Mutating a minibinder against a peptidoglycan hydrolase-like protein

A threonine on a β-strand was the most distinctive residue of this site, serving both as a hydrogen-bonding partner for the binder's backbone and as a surface for its nonpolar side chains. It belonged to the target, a peptidoglycan hydrolase-like protein with a peptidoglycan-binding domain, from Pseudonocardiaceae. All structures and changes in binding described here were predicted by computation, and none was measured in the laboratory.

Target sequence: MGKFKSRWFVSAVSMAMLGAGLATLTAAPANAAVSCTHAITISSDPSGSYAIVPGVSNGVSWAPGECHLSEGSSGAGVKAMQRGLNSCYGAGLTADGQFGPKTRSALIAVQKRIGVSADGIFGPNTRGTMRWMAYTNDTLLGCRYFKYA

Starting minibinder, 65 residues: EPVPFGMTEDELREFIRRIAQEAIAKGLQVEAARGLLRALDAGEDIFEIAFDFVKFRKAVREQQQ

Predicted complex (target, then binder):
Amino acid sequence: MGKFKSRWFVSAVSMAMLGAGLATLTAAPANAAVSCTHAITISSDPSGSYAIVPGVSNGVSWAPGECHLSEGSSGAGVKAMQRGLNSCYGAGLTADGQFGPKTRSALIAVQKRIGVSADGIFGPNTRGTMRWMAYTNDTLLGCRYFKYA
Amino acid sequence: EPVPFGMTEDELREFIRRIAQEAIAKGLQVEAARGLLRALDAGEDIFEIAFDFVKFRKAVREQQQ
């Protein structure tokens, strides 16, 4: 569990001290990473297409940012992940923004297919290796890889 | 006008609203643009709105050919 999750510049949240069984800490010690709380637009290079992927919004970071989702997560980022799993991998999920056991199983299956660690945790490596539905101004291009995912 | 990089869902909703309002002001695909505004006002799913937005802009481009 690396102490700071280590290599992210923003992962160093924190607060000292409260390891004493109080997880009221500002940093949840069991979670290694910031949650993907938002759905964020990302663009392909100069082609003018975009996708909507899980990310964070903080006004100063790269979109979509460094973040993770796992069973128990909820919100717009989870819905964006579920839509991507459905649209490009045929997962058949209800995209309700609730990361439950069915979503976890579908994520693991996709992680296996795309050749990343199949741990049921959606993070930057999974996001960057997945295809996402590409929108242009007036056409759906279908599922594409996005350089800055 | 391409969709900007790094927008949140709420910012994307506002981008789509502005484009729909501009289309109405120009008399372009007015009923479809009003449909987008109703979907935005109703808080419909952004993925459904983005899909409809693509179809709307295709219709606008075809109308201007």
């Amino acid at each position: 569990m690396g102490k700071f999750k280590s290599r992210w510049f923003v992962s160093a949240v924190s607060m000292a001290m409260l390891g004493a069984g109080l997880a009221t800490l500002t940093a949840a010690p069991a979670n290694a990473a910031v949650s993907c709380t938002h759905a964020i637009t990302i663009s392909s290079d100069p082609s003018g297409s975009y996708a909507i992927v899980p990310g964070v919004s903080n006004g100063v970071s790269w979109a979509p940012g460094e973040c993770h989702l796992s069973e128990g997560s909820s919100g717009a980022g989870v819905k964006a992940m579920q839509r991507g799993l459905n649209s490009c991998y045929g997962a058949g999920l209800t995209a309700d923004g609730q990361f439950g056991p069915k979503t976890r199983s579908a994520l693991i299956a996709v992680q296996k297919r795309i050749g990343v660690s199949a741990d049921g945790i959606f993070g930057p490596n999974t996001r960057g290796t997945m295809r996402w539905m590409a929108y242009t101004n007036d056409t759906l291009l279908g599922c594409r890889y996005f350089k800055y995912a | 006008e391409p969709v900007p990089f790094g927008m949140t869902e709420d910012e994307l909703r506002e981008f789509i609203r502005r484009i729909a309002q501009e289309a109405i002001a120009k008399g372009l695909q007015v009923e479809a643009a009003r449909g987008l505004l109703r979907a935005l006002d109703a808080g419909e799913d952004i993925f459904e709105i983005a899909f409809d937005f693509v179809k709307f802009r295709k219709a606008v481009r075809e109308q201007q050919q």

In the starting model, the binder's N-terminal loop ran beside the target strand bearing that threonine, Thr41, and Leu12 of the binder's first helix rested on it. The binder's third helix covered a second surface, reaching from target Arg83 to the stretch between target Tyr135 and Leu140. Each step made one mutation in the best design so far and was judged against it, and only improvements were carried forward.

Step 1. A first look at methionine 7 to asparagine suggested a large loss of predicted binding. Binder Met7, in the N-terminal loop, had hydrogen-bonded through its backbone to target Thr41, whereas the mutant could not be placed on the target with confidence. Asparagine has the same backbone groups, so those bonds alone did not explain the result. Its polar amide may have competed for them, or the loop may have needed a nonpolar side chain to hold its shape.

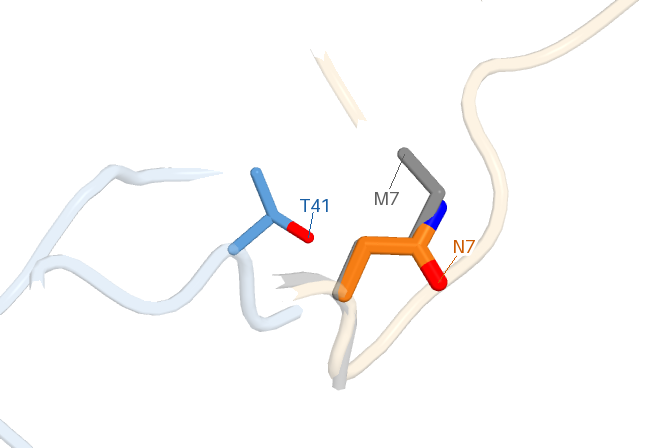
Methionine 7 to asparagine beside target Thr41, with the old side chain in gray, the new one in orange and the target in blue. Throughout, dashed lines are the polar contacts of just the one model drawn; the discussion ignores those that don't recur across predictions.

Step 2. Carrying glycine 6 to tyrosine, the design was predicted to be a far weaker binder than the best design so far. The backbone of binder Gly6 had also been hydrogen-bonded to target Thr41, and with tyrosine there no reliable complex emerged. Glycine allows close approaches and backbone angles that other residues resist, so a bulky ring probably kept the loop from lying against the strand.

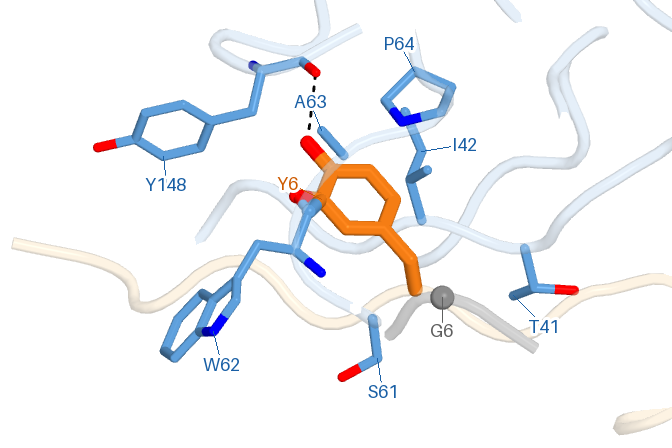
Glycine 6 to tyrosine, among target residues including Thr41, Ile42, Ser61 and Trp62.

Step 3. Glutamate 1 to arginine seemed to diminish predicted affinity greatly. Glu1, at the tip of the binder's loop, had only grazed target Asn137, yet the mutant's position on the target became uncertain. The mutation reversed a charge, but so slight a contact did not account for so large an effect.

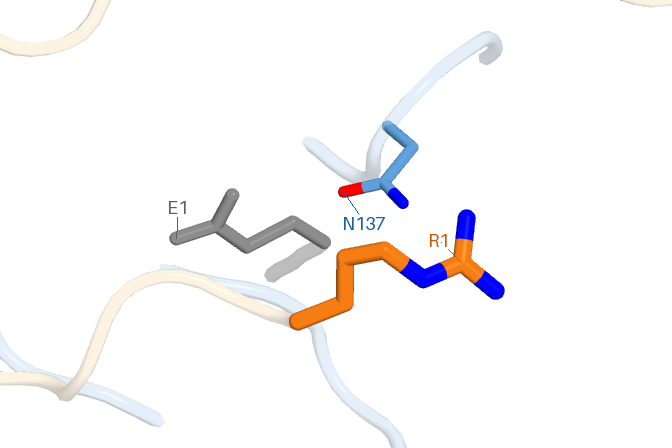
Glutamate 1 to arginine near target Asn137, with the variant laid onto the earlier design's pose.

Step 4. With valine 54 to alanine, the modelled complex seemed more loosely bound. Val54, on the binder's third helix, had nestled against target Tyr135, Asp138 and Thr139, of which alanine reached only Thr139. Binder Met7 gained packing against target Thr41, but this evidently did not compensate. Trimming away valine's methyl groups probably left this part of the interface underfilled.

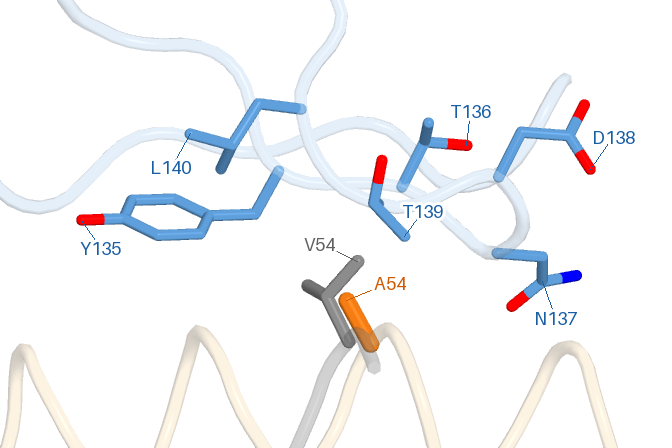
Valine 54 to alanine, facing the target segment from Tyr135 to Leu140.

Step 5. An assessment of valine 54 to histidine pointed to severe harm to predicted binding. In place of valine's contacts with target Tyr135, Asp138 and Thr139, there was no dependable binding arrangement at all. The imidazole ring is larger and more polar than valine's side chain. Together with the alanine result, this suggested a space suited to a compact, nonpolar group.

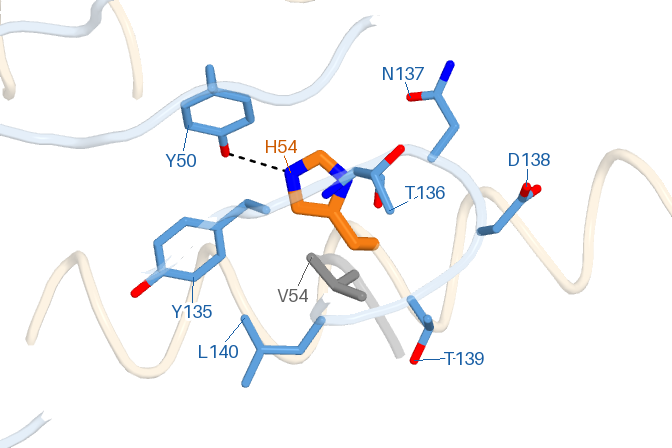
Valine 54 to histidine, with target Tyr50 and Tyr135 through Leu140.

Step 6. Bearing arginine 57 to threonine, the binder was expected to hold the target much more weakly than the best design so far. Binder Arg57 had extended from the third helix to lie against Asn137 in a target loop, and the mutant found no convincing position. Threonine was probably too short to span that gap, and it also lacked arginine's positive charge near the acidic target Asp138.

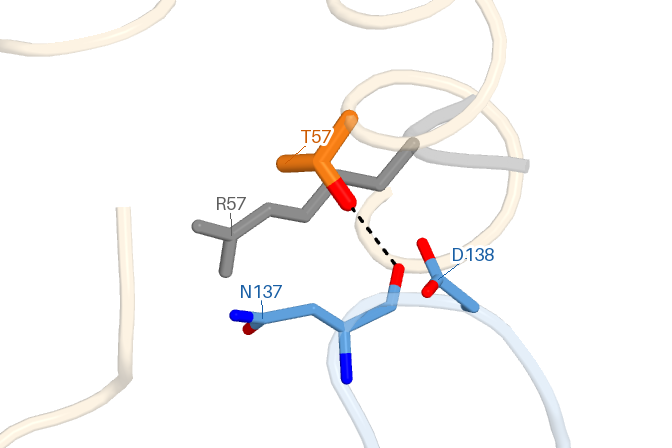
Arginine 57 to threonine, opposite target Asn137 and Asp138.

Step 7. Threonine 8 to aspartate appeared to lower the computed affinity. Thr8, in the binder's loop, had sat against target His38 and Ile40. Aspartate kept the His38 contact and formed a hydrogen bond to target Ser57, but it lost Ile40, and binder Phe5 no longer packed against target Ile42. The new polar bond was apparently worth less than the lost packing, which threonine's methyl group is better able to supply than a carboxylate.

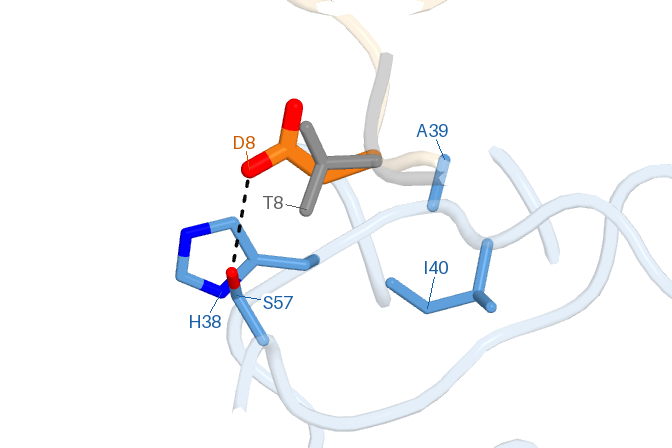
Threonine 8 to aspartate, with target His38, Ala39, Ile40 and Ser57.

Step 8. With valine 54 to arginine, the complex was predicted to be far more loosely bound. Target Asp138 was among valine's neighbours and might in principle have paired with a positive side chain, but the mutant had no well-defined place on the target. As with histidine, a large polar group seemed unable to fit where valine had met target Tyr135 and Thr139.

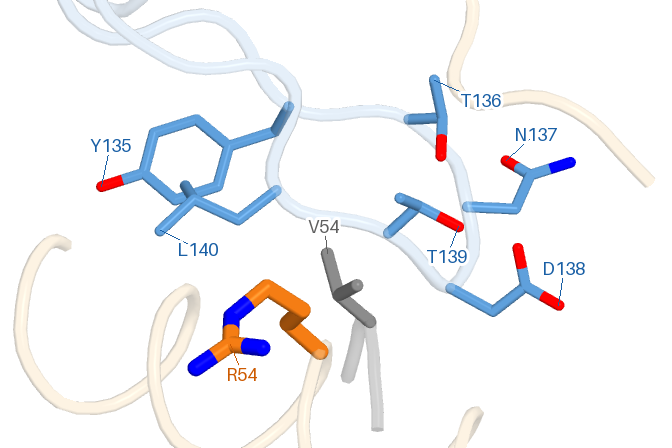
Valine 54 to arginine, beside target residues including Tyr135, Asp138 and Thr139.

Step 9. A check of lysine 58 to tyrosine indicated that it hurt predicted binding. At this position on the binder's third helix, both side chains lay against target Asp138, so the contacts did not distinguish them. One plausible cause was electrostatic, since lysine can attract a nearby carboxylate even without a salt bridge, whereas tyrosine is neutral.

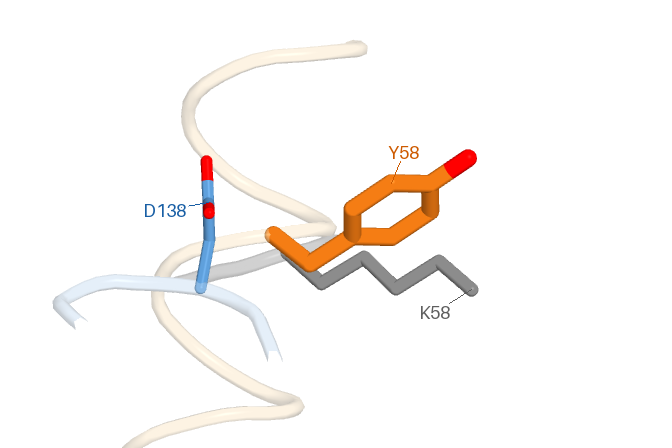
Lysine 58 to tyrosine, next to target Asp138.

Step 10. Carrying arginine 61 to histidine, the design was computed to be a weaker binder than the best design so far. Binder Arg61, near the end of the third helix, had packed against target Asp138 and formed a salt bridge with it, while histidine scarcely reached that residue. Histidine is shorter and mostly uncharged at neutral pH, which made the lost ion pair the likely cause.

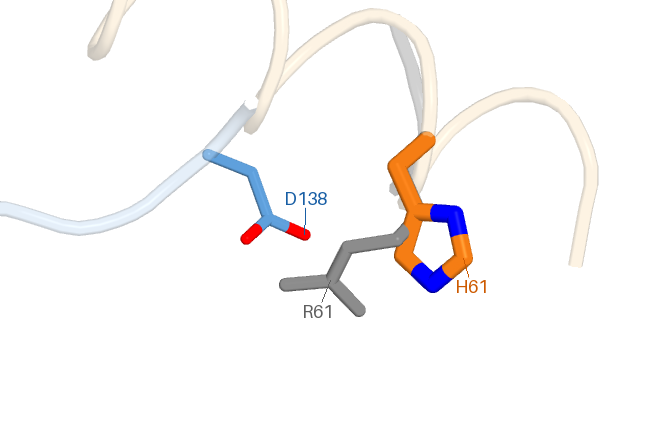
Arginine 61 to histidine, shown with target Asp138.

Step 11. Arginine 57 to serine seemed to reduce predicted affinity sharply. The binder's arginine had rested on target Asn137, and the serine mutant, like the threonine mutant, gave no trustworthy complex. Serine is unbranched, so threonine's β-branch, which is often unfavorable in a helix, could not explain both results. Their shared loss of length and charge was the simpler inference.

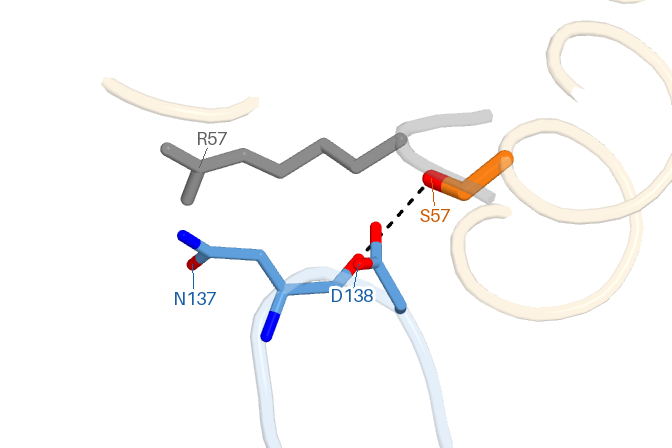
Arginine 57 to serine, near target Asn137 and Asp138.

Step 12. With glutamate 9 to lysine, the computed complex seemed much less tightly bound. Glu9, at the start of the binder's first helix, had made a main-chain hydrogen bond with target Ala39, and the mutant could not be positioned reliably. That bond did not explain a side-chain preference. Acidic residues tend to stabilize the N-terminal end of a helix, however, so reversing the charge may have unsettled the junction between helix and loop.

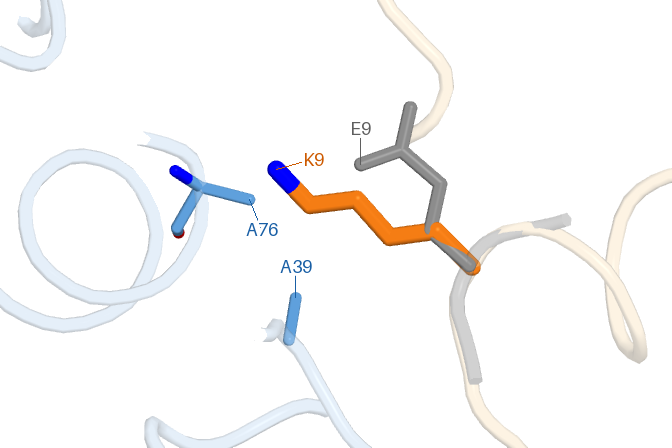
Glutamate 9 to lysine, with target Ala39 and Ala76 and the variant superimposed on the earlier design's pose.

Step 13. A look at phenylalanine 5 to glycine suggested a large gain in predicted binding. Phe5, in the binder's loop, had lain against target Ile42, Ser43 and Ala63, whereas glycine only brushed target Thr41, Ile42, Ser43 and Ser61. The new contacts came from its neighbours: binder Gly6 formed a backbone-to-backbone hydrogen bond with target Ser61, and binder Met7 packed against target Thr41. Removing the ring and freeing the backbone probably let the loop settle more closely. Since the Met7 contact had also appeared in step 4 without a net benefit, the Ser61 bond was the more telling change. This mutant replaced the starting design as the best design so far.

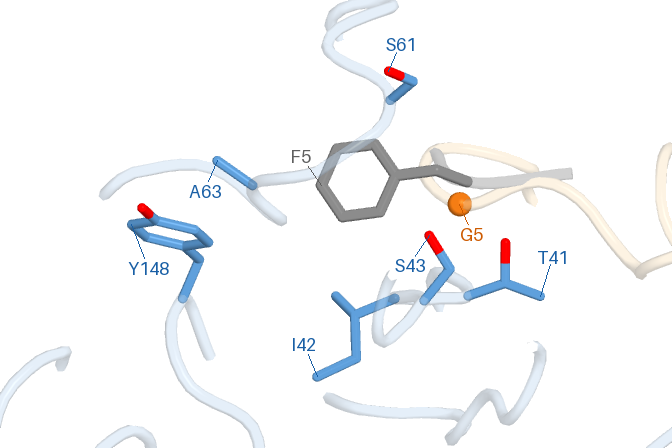
Phenylalanine 5 to glycine, among target residues including Thr41, Ile42, Ser43, Ser61 and Ala63.

Step 14. Bearing arginine 61 to lysine, the design was predicted to be a stronger binder than the best design so far. The binder's new lysine kept the salt bridge to target Asp138, though not arginine's packing against it. Taken with the histidine result, this implied that a positive charge with enough reach mattered more than the packing. The contacts did not show why lysine surpassed arginine. The mutation was carried forward alongside Gly5.

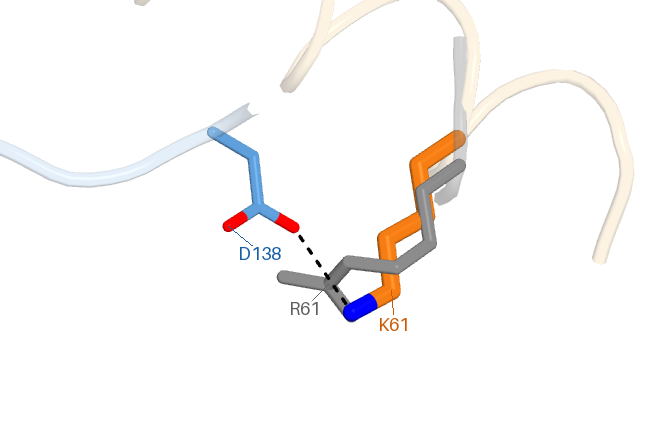
Arginine 61 to lysine, opposite target Asp138.

Step 15. Valine 54 to isoleucine appeared to diminish the modelled affinity. The binder's isoleucine retained the contacts with target Tyr135, Asp138 and Thr139 and also reached target Leu140, so broader contact did not mean a better fit. The extra carbon may have crowded the site or nudged the helix outward. With smaller and larger replacements all faring worse, valine seemed to match the available space, and it was kept.

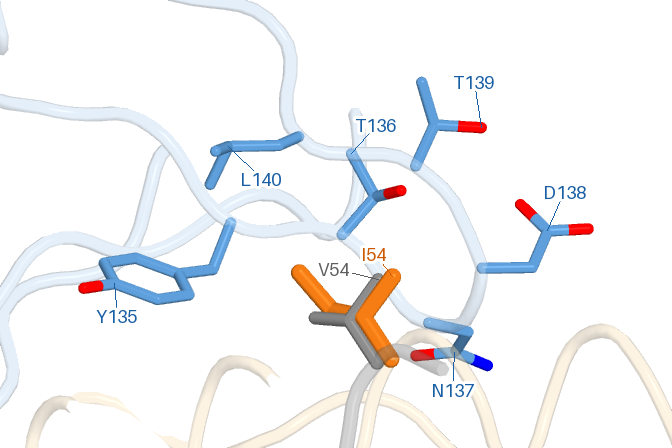
Valine 54 to isoleucine, against target Tyr135 through Leu140.

Step 16. With glutamine 29 to serine, the predicted complex seemed about as tightly bound as before. Position 29 lay in a binder loop where neither side chain made lasting contact with the target. Exchanging one neutral polar residue for another there presumably left the interface undisturbed, and the mutation was not carried forward.

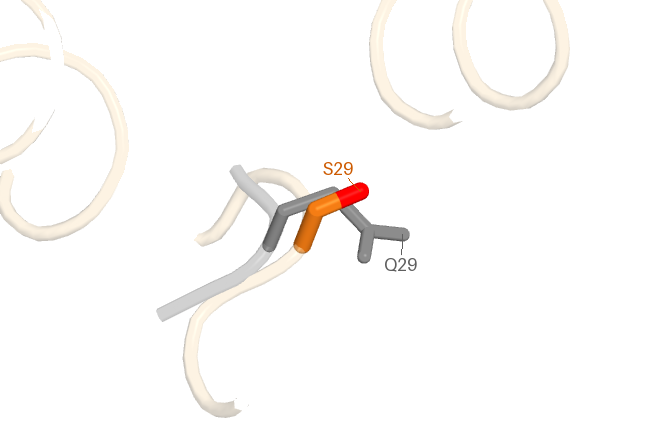
Glutamine 29 to serine, with no target residue close enough to be drawn.

The best design overall combined phenylalanine 5 to glycine with arginine 61 to lysine. Its interface was modelled with confidence, and its predicted binding was far better than that of the starting design.

Final sequence: EPVPGGMTEDELREFIRRIAQEAIAKGLQVEAARGLLRALDAGEDIFEIAFDFVKFRKAVKEQQQ

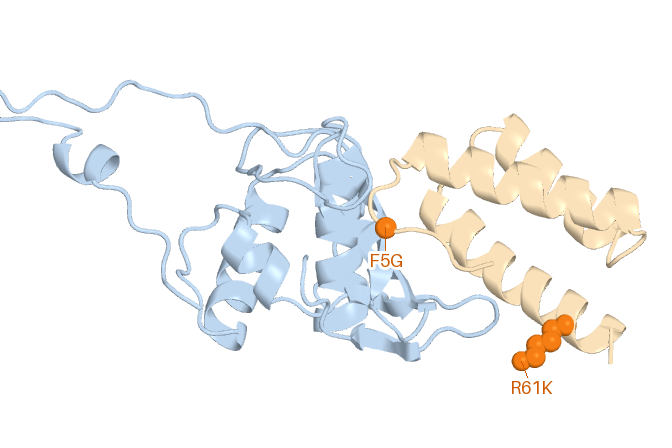
The whole final complex, with the target in pale blue, the binder in pale orange and the side chains that differ from the start as orange spheres.

The predictions favored a binder whose backbone could lie close to the target's Thr41 strand. Binder Pro4, Gly6 and Met7 hydrogen-bonded through their main chain to target Thr41, Gly6 also to target Ser61, and Glu9 to target Ala39. Glycine was preferred over the aromatic residues compared at positions 5 and 6, methionine over asparagine at 7, and threonine over aspartate at 8. Binder Val3, Leu12, Phe47, Ala50 and Phe51 supplied nonpolar packing, while the acidic Asp45 paired with target Lys79 and Arg83, and Glu48 with Arg83, although none of these positions was varied.

Opposite the target's Tyr135 to Leu140 segment, the predictions favored valine at binder position 54, followed by long, positive side chains: arginine at 57, which hydrogen-bonded to target Asn137 in the final model, and lysines at 58 and 61 beside target Asp138. They argued against bulk at positions 5 and 6, charge reversal at 1 and 9, a side chain smaller or larger than valine at 54, and short or neutral replacements for the basic residues at 57, 58 and 61.